This site on a PBP domain-containing protein from a Pseudomonadota bacterium mixes greasy and charged chemistry. A helix exposes aliphatic and aromatic side chains, with basic and acidic groups nearby. A binder has to cover the nonpolar surface without leaving a buried charge unpaired.

Target sequence: MILSKHLSLFFLLLTLLSNRVEAADFVVVVNKENPIESLYKSEVKNIFLGKKIFWSDGHGIDVLLQTDGDVHRGFVLEILSKSPRQLSIYWLQELFSGKAMLPKEYPDDQSVKNEVAANPAAIGYIDILQLDDTVRGIQLK

Starting minibinder: QDPFKELIEEHEKMSPETQEREMKKYQKAWKEYFGPQQEPEDENIDEDKLEEVVEKVKELRKKDEAQ

Here is the predicted structure of the unmutated complex.
């Protein structure tokens, strides 16, 4: 009886922990030739909403989104304070008003890494567990 | 099921030339509903109104295909 209660509580705690990480931890990534090692969260937000469109050296920023998934939901909620649907609405509004072109969407972490590695202007996000030495991970401050 | 996501996905599959033609439809529908200088509000856009703009774009596409 007592052992069964502790096992149930332990399983409940594991379930609660799993539910709290349903959105995957992410890392923001840039090309290895980009010298930036850290960005403020507010700077990343402005980049991914098209409000900051140039790197400090004057190059244009190529923003990469992912299609829907745990990494996309985690990034958009944490950084942009939006649901995926709210982000779609935001960008549709920018497109319809003629203010911007849509950022390109990529289906998975590997396709984001491939584009970031090939494009010095690119910025994207991936599962932190998928970070490798083909791209540079940005520290959020 | 999400008409906004659906339209975004359709747009992204288009060639650059088709995207440019579709942009004119988007801007026309937007101006008819919101007016020529409607700034996007932060998170306060009326989703029902935006959905009506999406439906107008679909109507314009059907008219082009019928002619």
């Amino acid at each position: 009886m007592i052992l069964s209660k502790h096992l149930s509580l332990f399983f409940l705690l594991l379930t609660l922990l799993s539910n709290r990480v349903e959105a995957a931890d992410f890392v923001v990534v840039v090309n290895k030739e980009n010298p930036i090692e850290s960005l403020y969260k507010s700077e990343v937000k402005n980049i991914f909403l098209g409000k900051k469109i140039f790197w400090s050296d004057g190059h244009g920023i190529d923003v990469l989104l992912q299609t829907d998934g745990d990494v996309h939901r985690g990034f958009v909620l944490e950084i942009l304070s939006k649901s995926p649907r709210q982000l779609s609405i935001y960008w549709l509004q920018e497109l319809f008003s003629g203010k911007a072109m849509l950022p390109k969407e990529y289906p998975d972490d590997q396709s984001v890494k491939n584009e970031v590695a090939a494009n010095p202007a690119a910025i994207g996000y991936i599962d932190i567990l998928q970070l490798d030495d083909t791209v540079r991970g940005i520290q959020l401050k | 099921q999400d008409p906004f996501k659906e339209l975004i996905e359709e747009h992204e599959k288009m060639s650059p030339e088709t995207q440019e033609r579709e942009m004119k439809k988007y801007q026309k529908a937007w101006k008819e509903y919101f007016g020529p200088q409607q700034e996007p509000e932060d998170e306060n856009i009326d989703e029902d109104k935006l959905e009506e703009v999406v439906e107008k774009v679909k109507e314009l596409r059907k008219k082009d295909e019928a002619q």

All structures and outcomes here are computed, and none has been checked by experiment. Mutations are always in the binder, and each mutant is compared with the parent, the best design up to that point.

## Mutant 1

F4→Y, Q27→M, E39→M and L50→F together reduce predicted binding. In the parent, F4 in helix 1 lies against target R85, I89 and L92, and L50 in helix 3 against target I89 and F96. Q27 meets target G98, and E39 forms a salt bridge with target K99. Methionine cannot keep that bridge, but the mutant has no reliable pose to show what goes wrong.

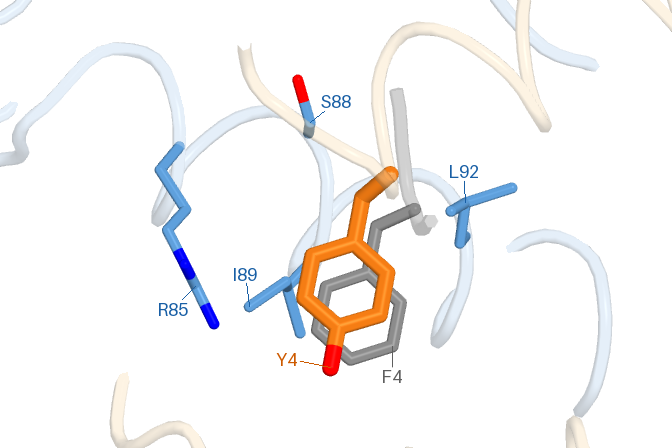
F4→Y beside target R85, S88, I89 and L92, with the old side chain gray, the new one orange and target residues blue. These views use one predicted model apiece and draw its polar contacts as dashes; the text counts only contacts that most of the models share.

## Mutant 2

Predicted binding falls with Q27→D and I45→V. Both shorten side chains that touch the target, Q27 from helix 2 at G98 and I45 from a loop at Q93. Lost reach is a plausible cause, though the mutant cannot be placed with confidence.

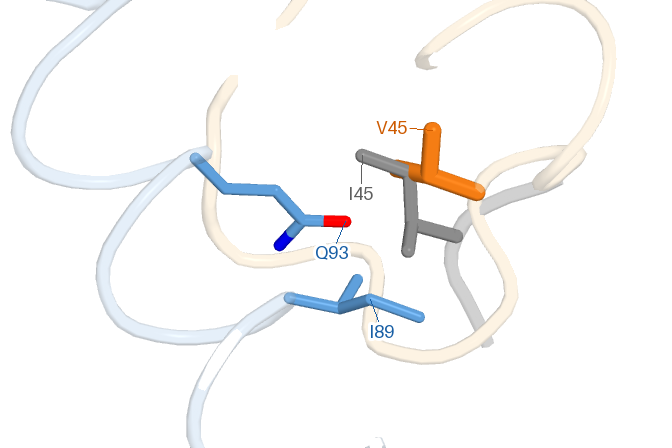
I45→V with target I89 and Q93.

## Mutant 3

D2→N with F4→M lowers predicted binding. Asparagine removes the charge that pairs D2 with target R85, while methionine swaps the neighboring rigid ring for a flexible chain. Either could matter, and the new contacts are uncertain.

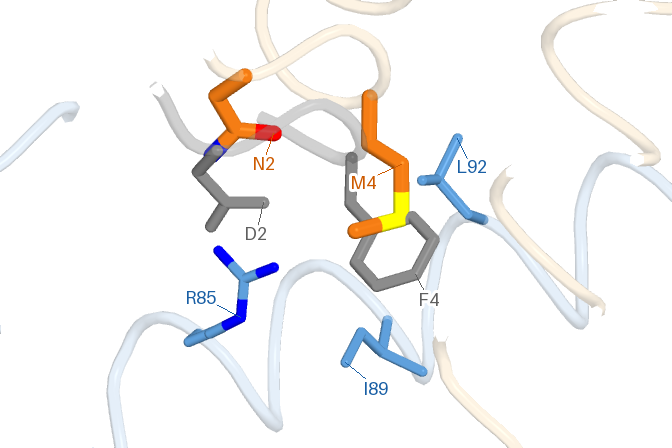
F4→M and D2→N with target R85, I89 and L92.

## Mutant 4

With Y26→A and V54→K, predicted binding is reduced. Both original residues rest on target F96, and Y26 also covers target L95. No dependable pose emerges, but removing a ring and adding a charge probably suit this greasy patch poorly.

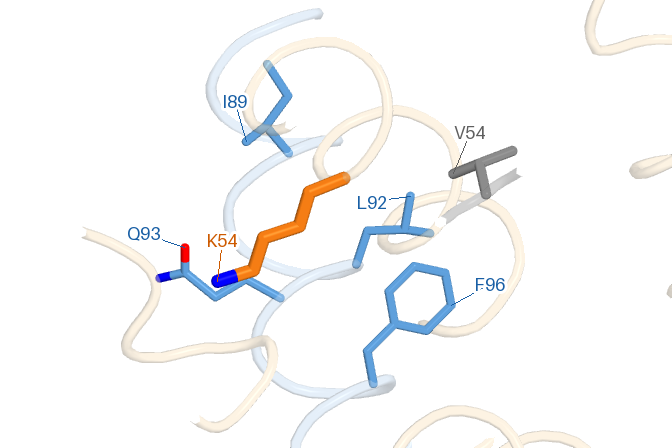
V54→K, laid onto the parent's pose, with target I89, L92, Q93 and F96.

## Mutant 5

Combining M23→I, E47→D, L50→V and V54→P weakens predicted binding and leaves the pose unresolved. The parent's M23 touches target L95, and its E47 pairs with target R85. Aspartate and valine shorten helix 3's reach, and proline may distort that helix, so there are several suspects.

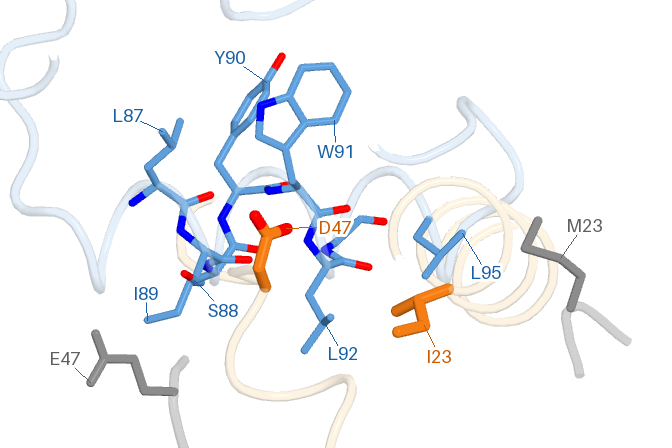
M23→I and E47→D, laid onto the parent's pose, with target L87 through Q93 and L95.

## Mutant 6

F4→Y alone reduces predicted binding. The only addition is a hydroxyl, on the ring that sits against target R85, I89 and L92. This spot may lack room or a hydrogen-bond partner for it, although no trustworthy pose confirms that.

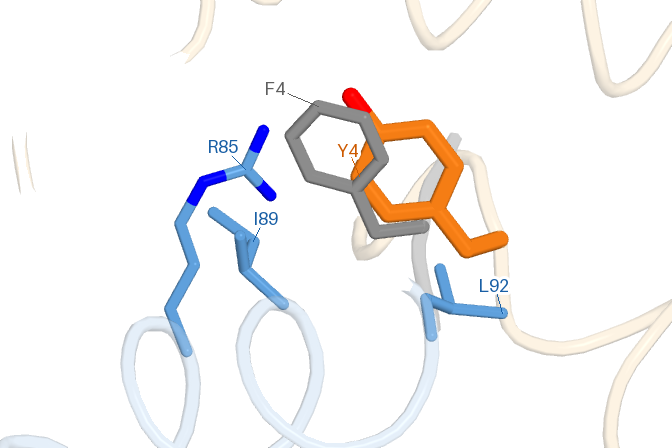
F4→Y with target R85, I89 and L92.

## Mutant 7

Helix 1 takes F4→I, L7→Y, I8→F and E12→I, and predicted binding drops. In the parent, L7 meets target F96, I8 fits against target S88, L92 and L102, and E12 sits near the like charge of target E105. Any relief of that repulsion may be outweighed by reshaping the hydrophobic face, but the mutant's placement is too uncertain to tell.

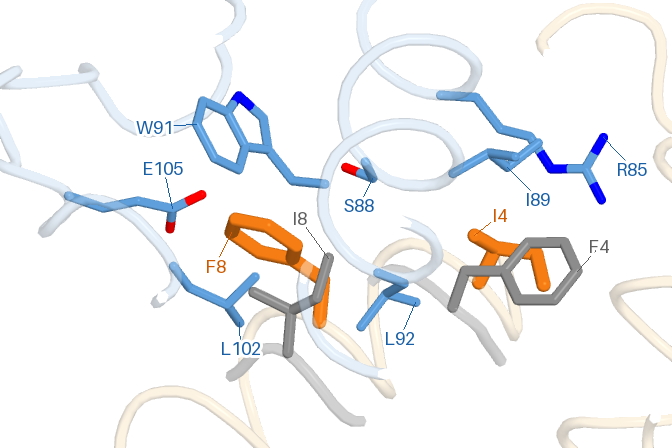
I8→F and F4→I with target R85, S88, I89, W91, L92, L102 and E105.

## Mutant 8

Pairing F4→Y with Y26→F gives reduced predicted binding, again without a credible pose. Position 26 keeps the ring that covers target L95 and F96 in the parent. Since F4→Y is unfavorable alone, this shows only that Y26→F does not rescue it.

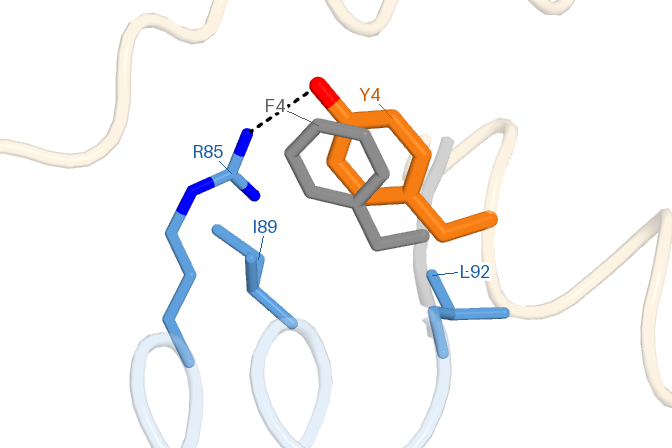
F4→Y with target R85, I89 and L92.

## Mutant 9

Predicted binding declines with F4→Q and D42→F. Glutamine makes position 4 polar, while the new ring replaces a loop residue that only grazes target Q93. Losing F4's packing may be the cost, but the mutations are not separated and the pose is unclear.

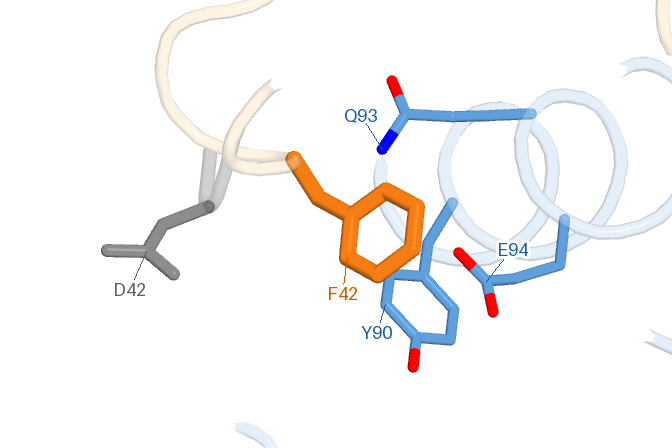
D42→F, laid onto the parent's pose, with target Y90, Q93 and E94.

## Mutant 10

The single mutation Q19→F reduces predicted binding. Q19, in helix 2, just brushes target M101. A ring could in principle pack on methionine, yet no reliable complex results, and the parent's contacts do not explain why.

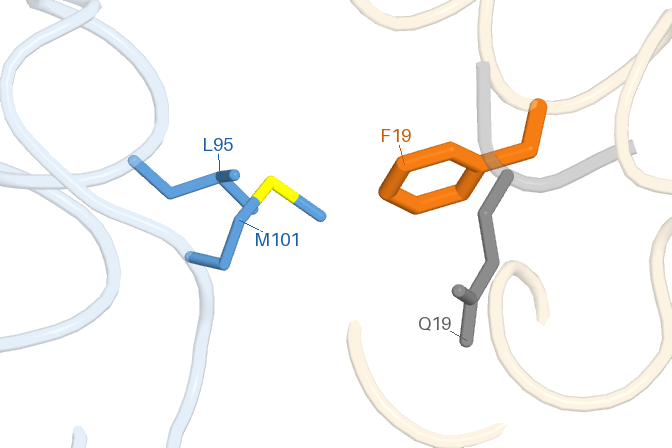
Q19→F with target L95 and M101.

## Mutant 11

L7→Q, E12→L, Q27→L and E47→V bring predicted binding down. They remove the repulsion between E12 and target E105, but also the charge pairing E47 with target R85, and they make a residue facing target F96 polar. With the pose undetermined, the individual effects remain unknown.

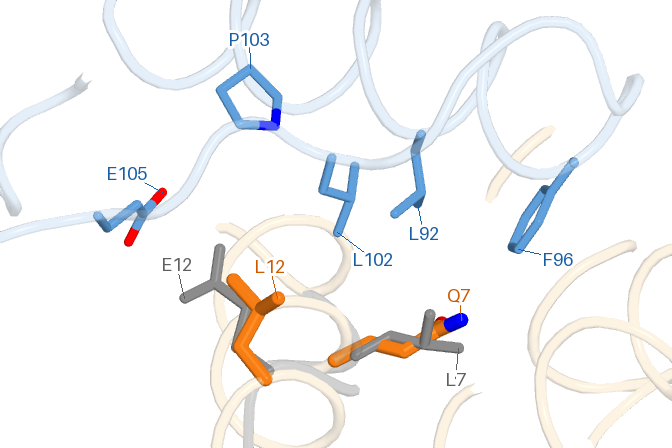
E12→L and L7→Q, laid onto the parent's pose, with target L92, F96, L102, P103 and E105.

## Mutant 12

Q37→E and E52→K greatly improve predicted binding. Neither position, one in a loop and one in helix 3, holds a steady contact with the target before or after. Elsewhere, binder I45 gains target Y90, while K5 loses its bridge to target E105 and L50 leaves target I89. These shifts do not explain so large a gain, which might arise within the binder's own fold. This mutant becomes the parent.

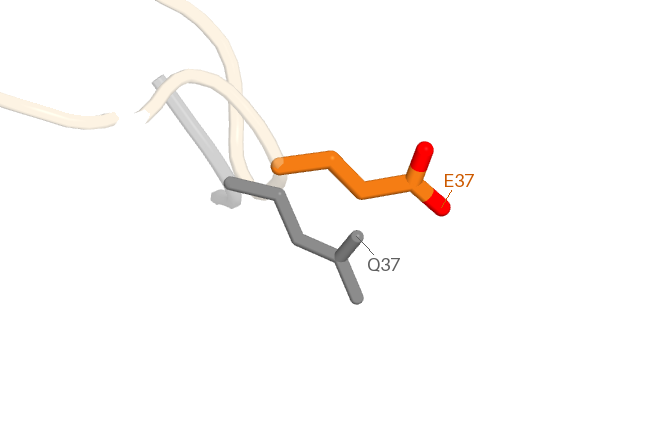
Q37→E, with no target residue close enough to draw.

## Mutant 13

Predicted binding is sharply reduced by D2→E, Y26→V, I45→M and L50→S. Y26 and L50 both cover target F96 in the parent, and valine and serine offer much less nonpolar surface. D2's pairing with target R85 and I45's fit against target I89, Y90 and Q93 may also suffer, but the mutant cannot be positioned reliably.

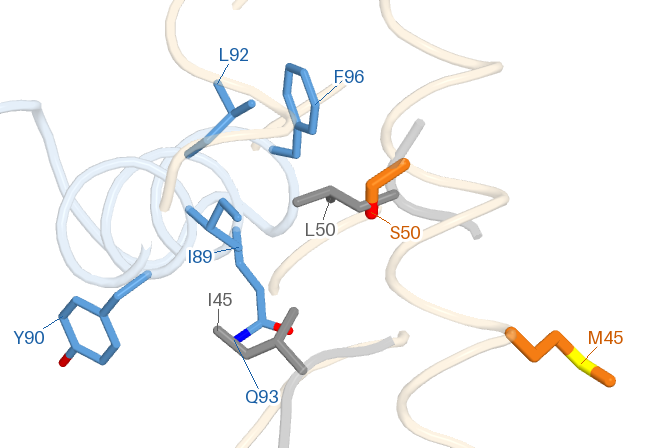
I45→M and L50→S, laid onto the parent's pose, with target I89, Y90, L92, Q93 and F96.

## Mutant 14

Q38→P strongly reduces predicted binding. Neither residue makes lasting contact with the target, but nearby P40 loses target Q93, S97 and K99. Binder E12 gains contacts with target K104 and E105, and L50 regains target I89. Proline restricts the backbone and may redirect the loop, at a cost that could depend on this parent's pose.

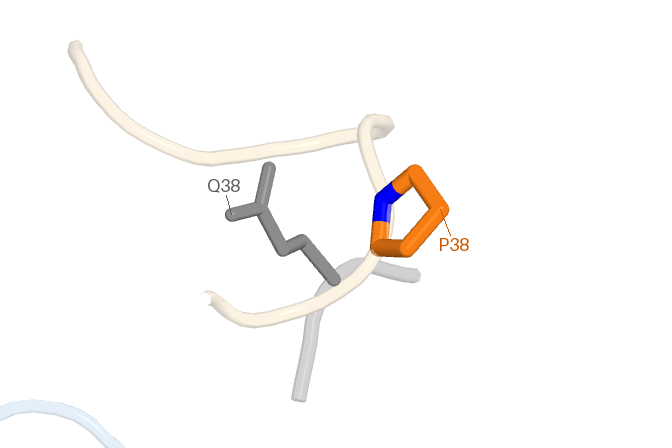
Q38→P, with no target residue near enough to show.

## Mutant 15

W30→H improves predicted binding. The tryptophan in helix 2 lies on target Q93, F96 and S97, whereas histidine keeps no steady contact, and the pose shifts. Binder D2 trades its bridge to target R85 for a hydrogen bond to target S88, F4 gains S88 too, and K5 pairs with target E105 again. I8 loses target S88 and M23 loses target L95. Removing the bulky ring may let the binder settle better overall, and H30 is carried forward.

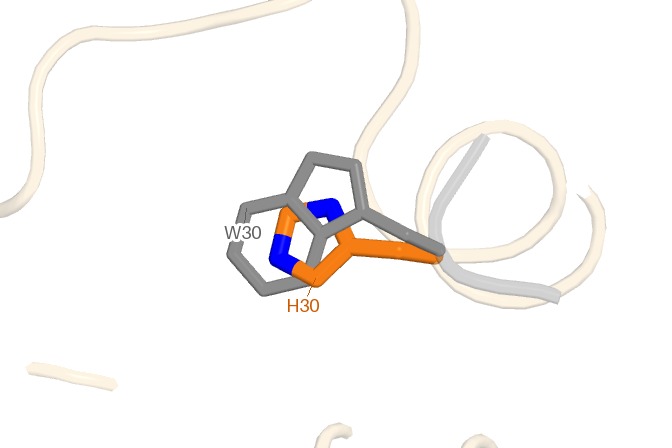
W30→H, with the old binder laid onto the new pose and no target residue close enough to draw.

## Mutant 16

After K5→Y and L7→Y, predicted binding is much reduced. Y5 spreads over target L65, S88, W91 and E105 but cannot form lysine's salt bridge, and Y7 meets target L92 and F96 just as leucine does. Binder L50 gains target L92, while Y26 loses it and I8 loses target L95 and L102. The rings may disturb neighboring packing as well as costing a charge pair.

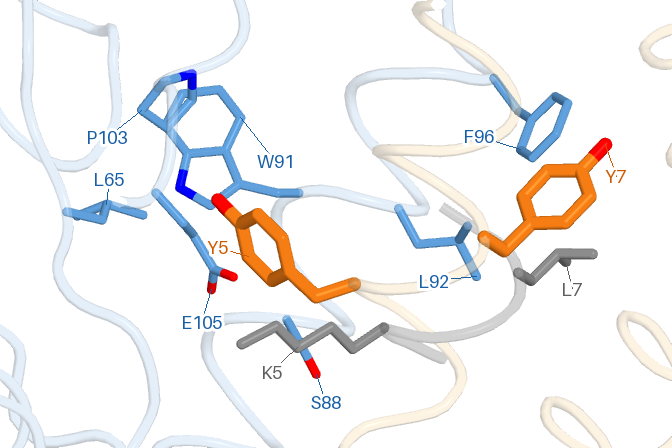
K5→Y and L7→Y with target L65, S88, W91, L92, F96, P103 and E105.

## Mutant 17

E9→R, M23→K, Q38→P and E39→D together improve predicted binding. Position 9 turns a repulsion with target E105 into a salt bridge, and K23 rests on target F96 as methionine does. Positions 38 and 39 stay off the target. Binder K5 adds a hydrogen bond to the backbone of target T67, while I8 loses target L95 and L102.

The charge reversal is an appealing explanation, but it is not tested alone. Q38→P, costly earlier, is either tolerated or outweighed here. All four mutations pass into the new parent.

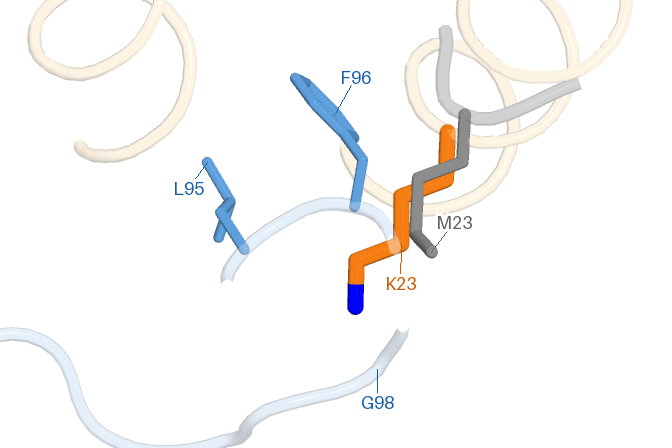
M23→K with target L95, F96 and G98.

## Mutant 18

L7→V with E47→G reduces predicted binding. Valine still reaches target L92 and F96, but glycine gives up the bridge to target R85, barely reaches target I89 and may loosen helix 3. Packing also rearranges: among other shifts, binder I8 leaves target W91, and H11 and K23 leave target F96. The lost glutamate is a likely contributor, though its effect is not isolated.

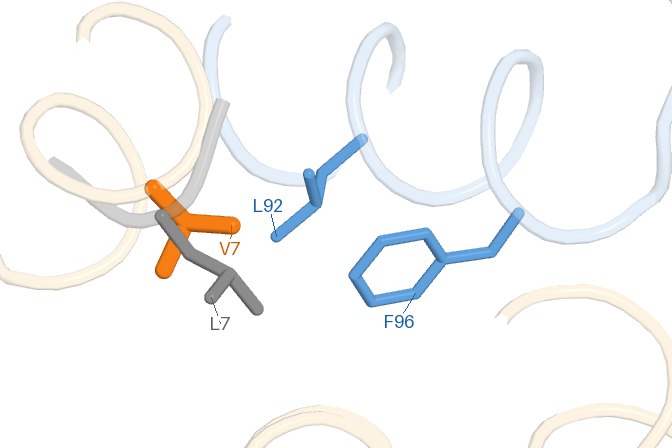
L7→V with target L92 and F96.

## Mutant 19

With I8→T and P40→Y, predicted binding is essentially unchanged. Threonine keeps target L92 and exchanges target W91 for L95 and L102. Where P40 has no steady contact, Y40 makes a backbone hydrogen bond with target Q93 and touches target S97. The mutations may offset each other or both be neutral, and the parent stays.

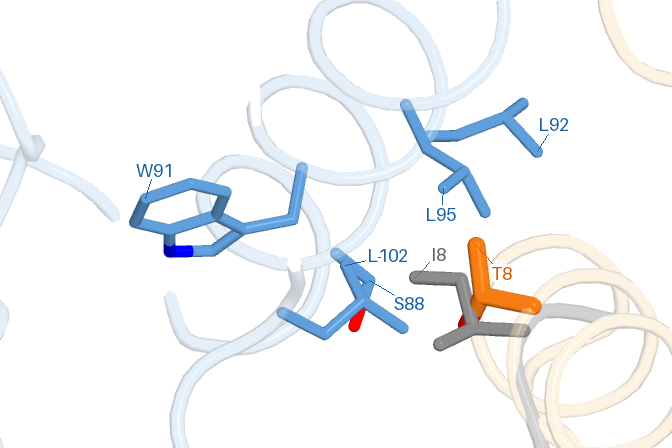
I8→T with target S88, W91, L92, L95 and L102.

## The best design and its lessons

Mutant 17 is best overall, with a confidently modelled interface and predicted binding greatly improved over the start. It carries E9→R, M23→K, W30→H, Q37→E, Q38→P, E39→D and E52→K.

Final sequence: QDPFKELIREHEKMSPETQEREKKKYQKAHKEYFGPEPDPEDENIDEDKLEKVVEKVKELRKKDEAQ

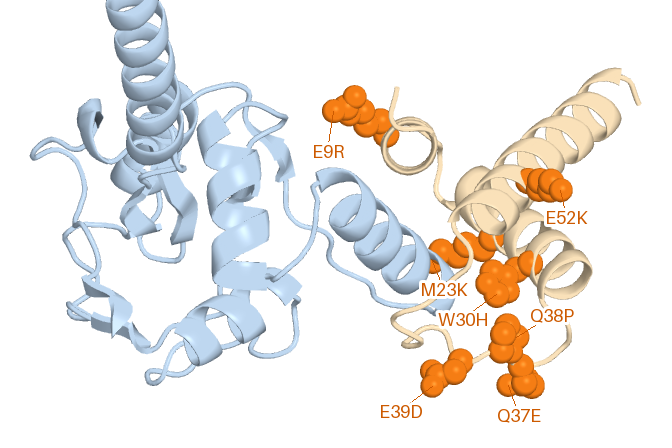
The whole final complex, with the target pale blue, the binder pale orange and side chains that differ from the start as orange spheres.

The predictions favor nonpolar cover for target I89, W91, L92, L95 and F96. Binder F4, L7, I8 and H11 supply it from helix 1, supported by Y26, L50 and K23. Phenylalanine is preferred to tyrosine at position 4, while position 8 accepts threonine, at least alongside Y40.

Around this patch, the favored design matches charges. Basic K5 and R9 face target E105, acidic E47 and E51 face target R85, and D2 hydrogen-bonds to target S88.

The predictions argue against extra bulk in helix 1, against stripping nonpolar cover from target F96 and against removing these charge pairs, though most of that evidence comes from combined mutations. More contact is not always favored: histidine beats tryptophan at position 30, and the pair E37 and K52 helps without a steady hold on the target.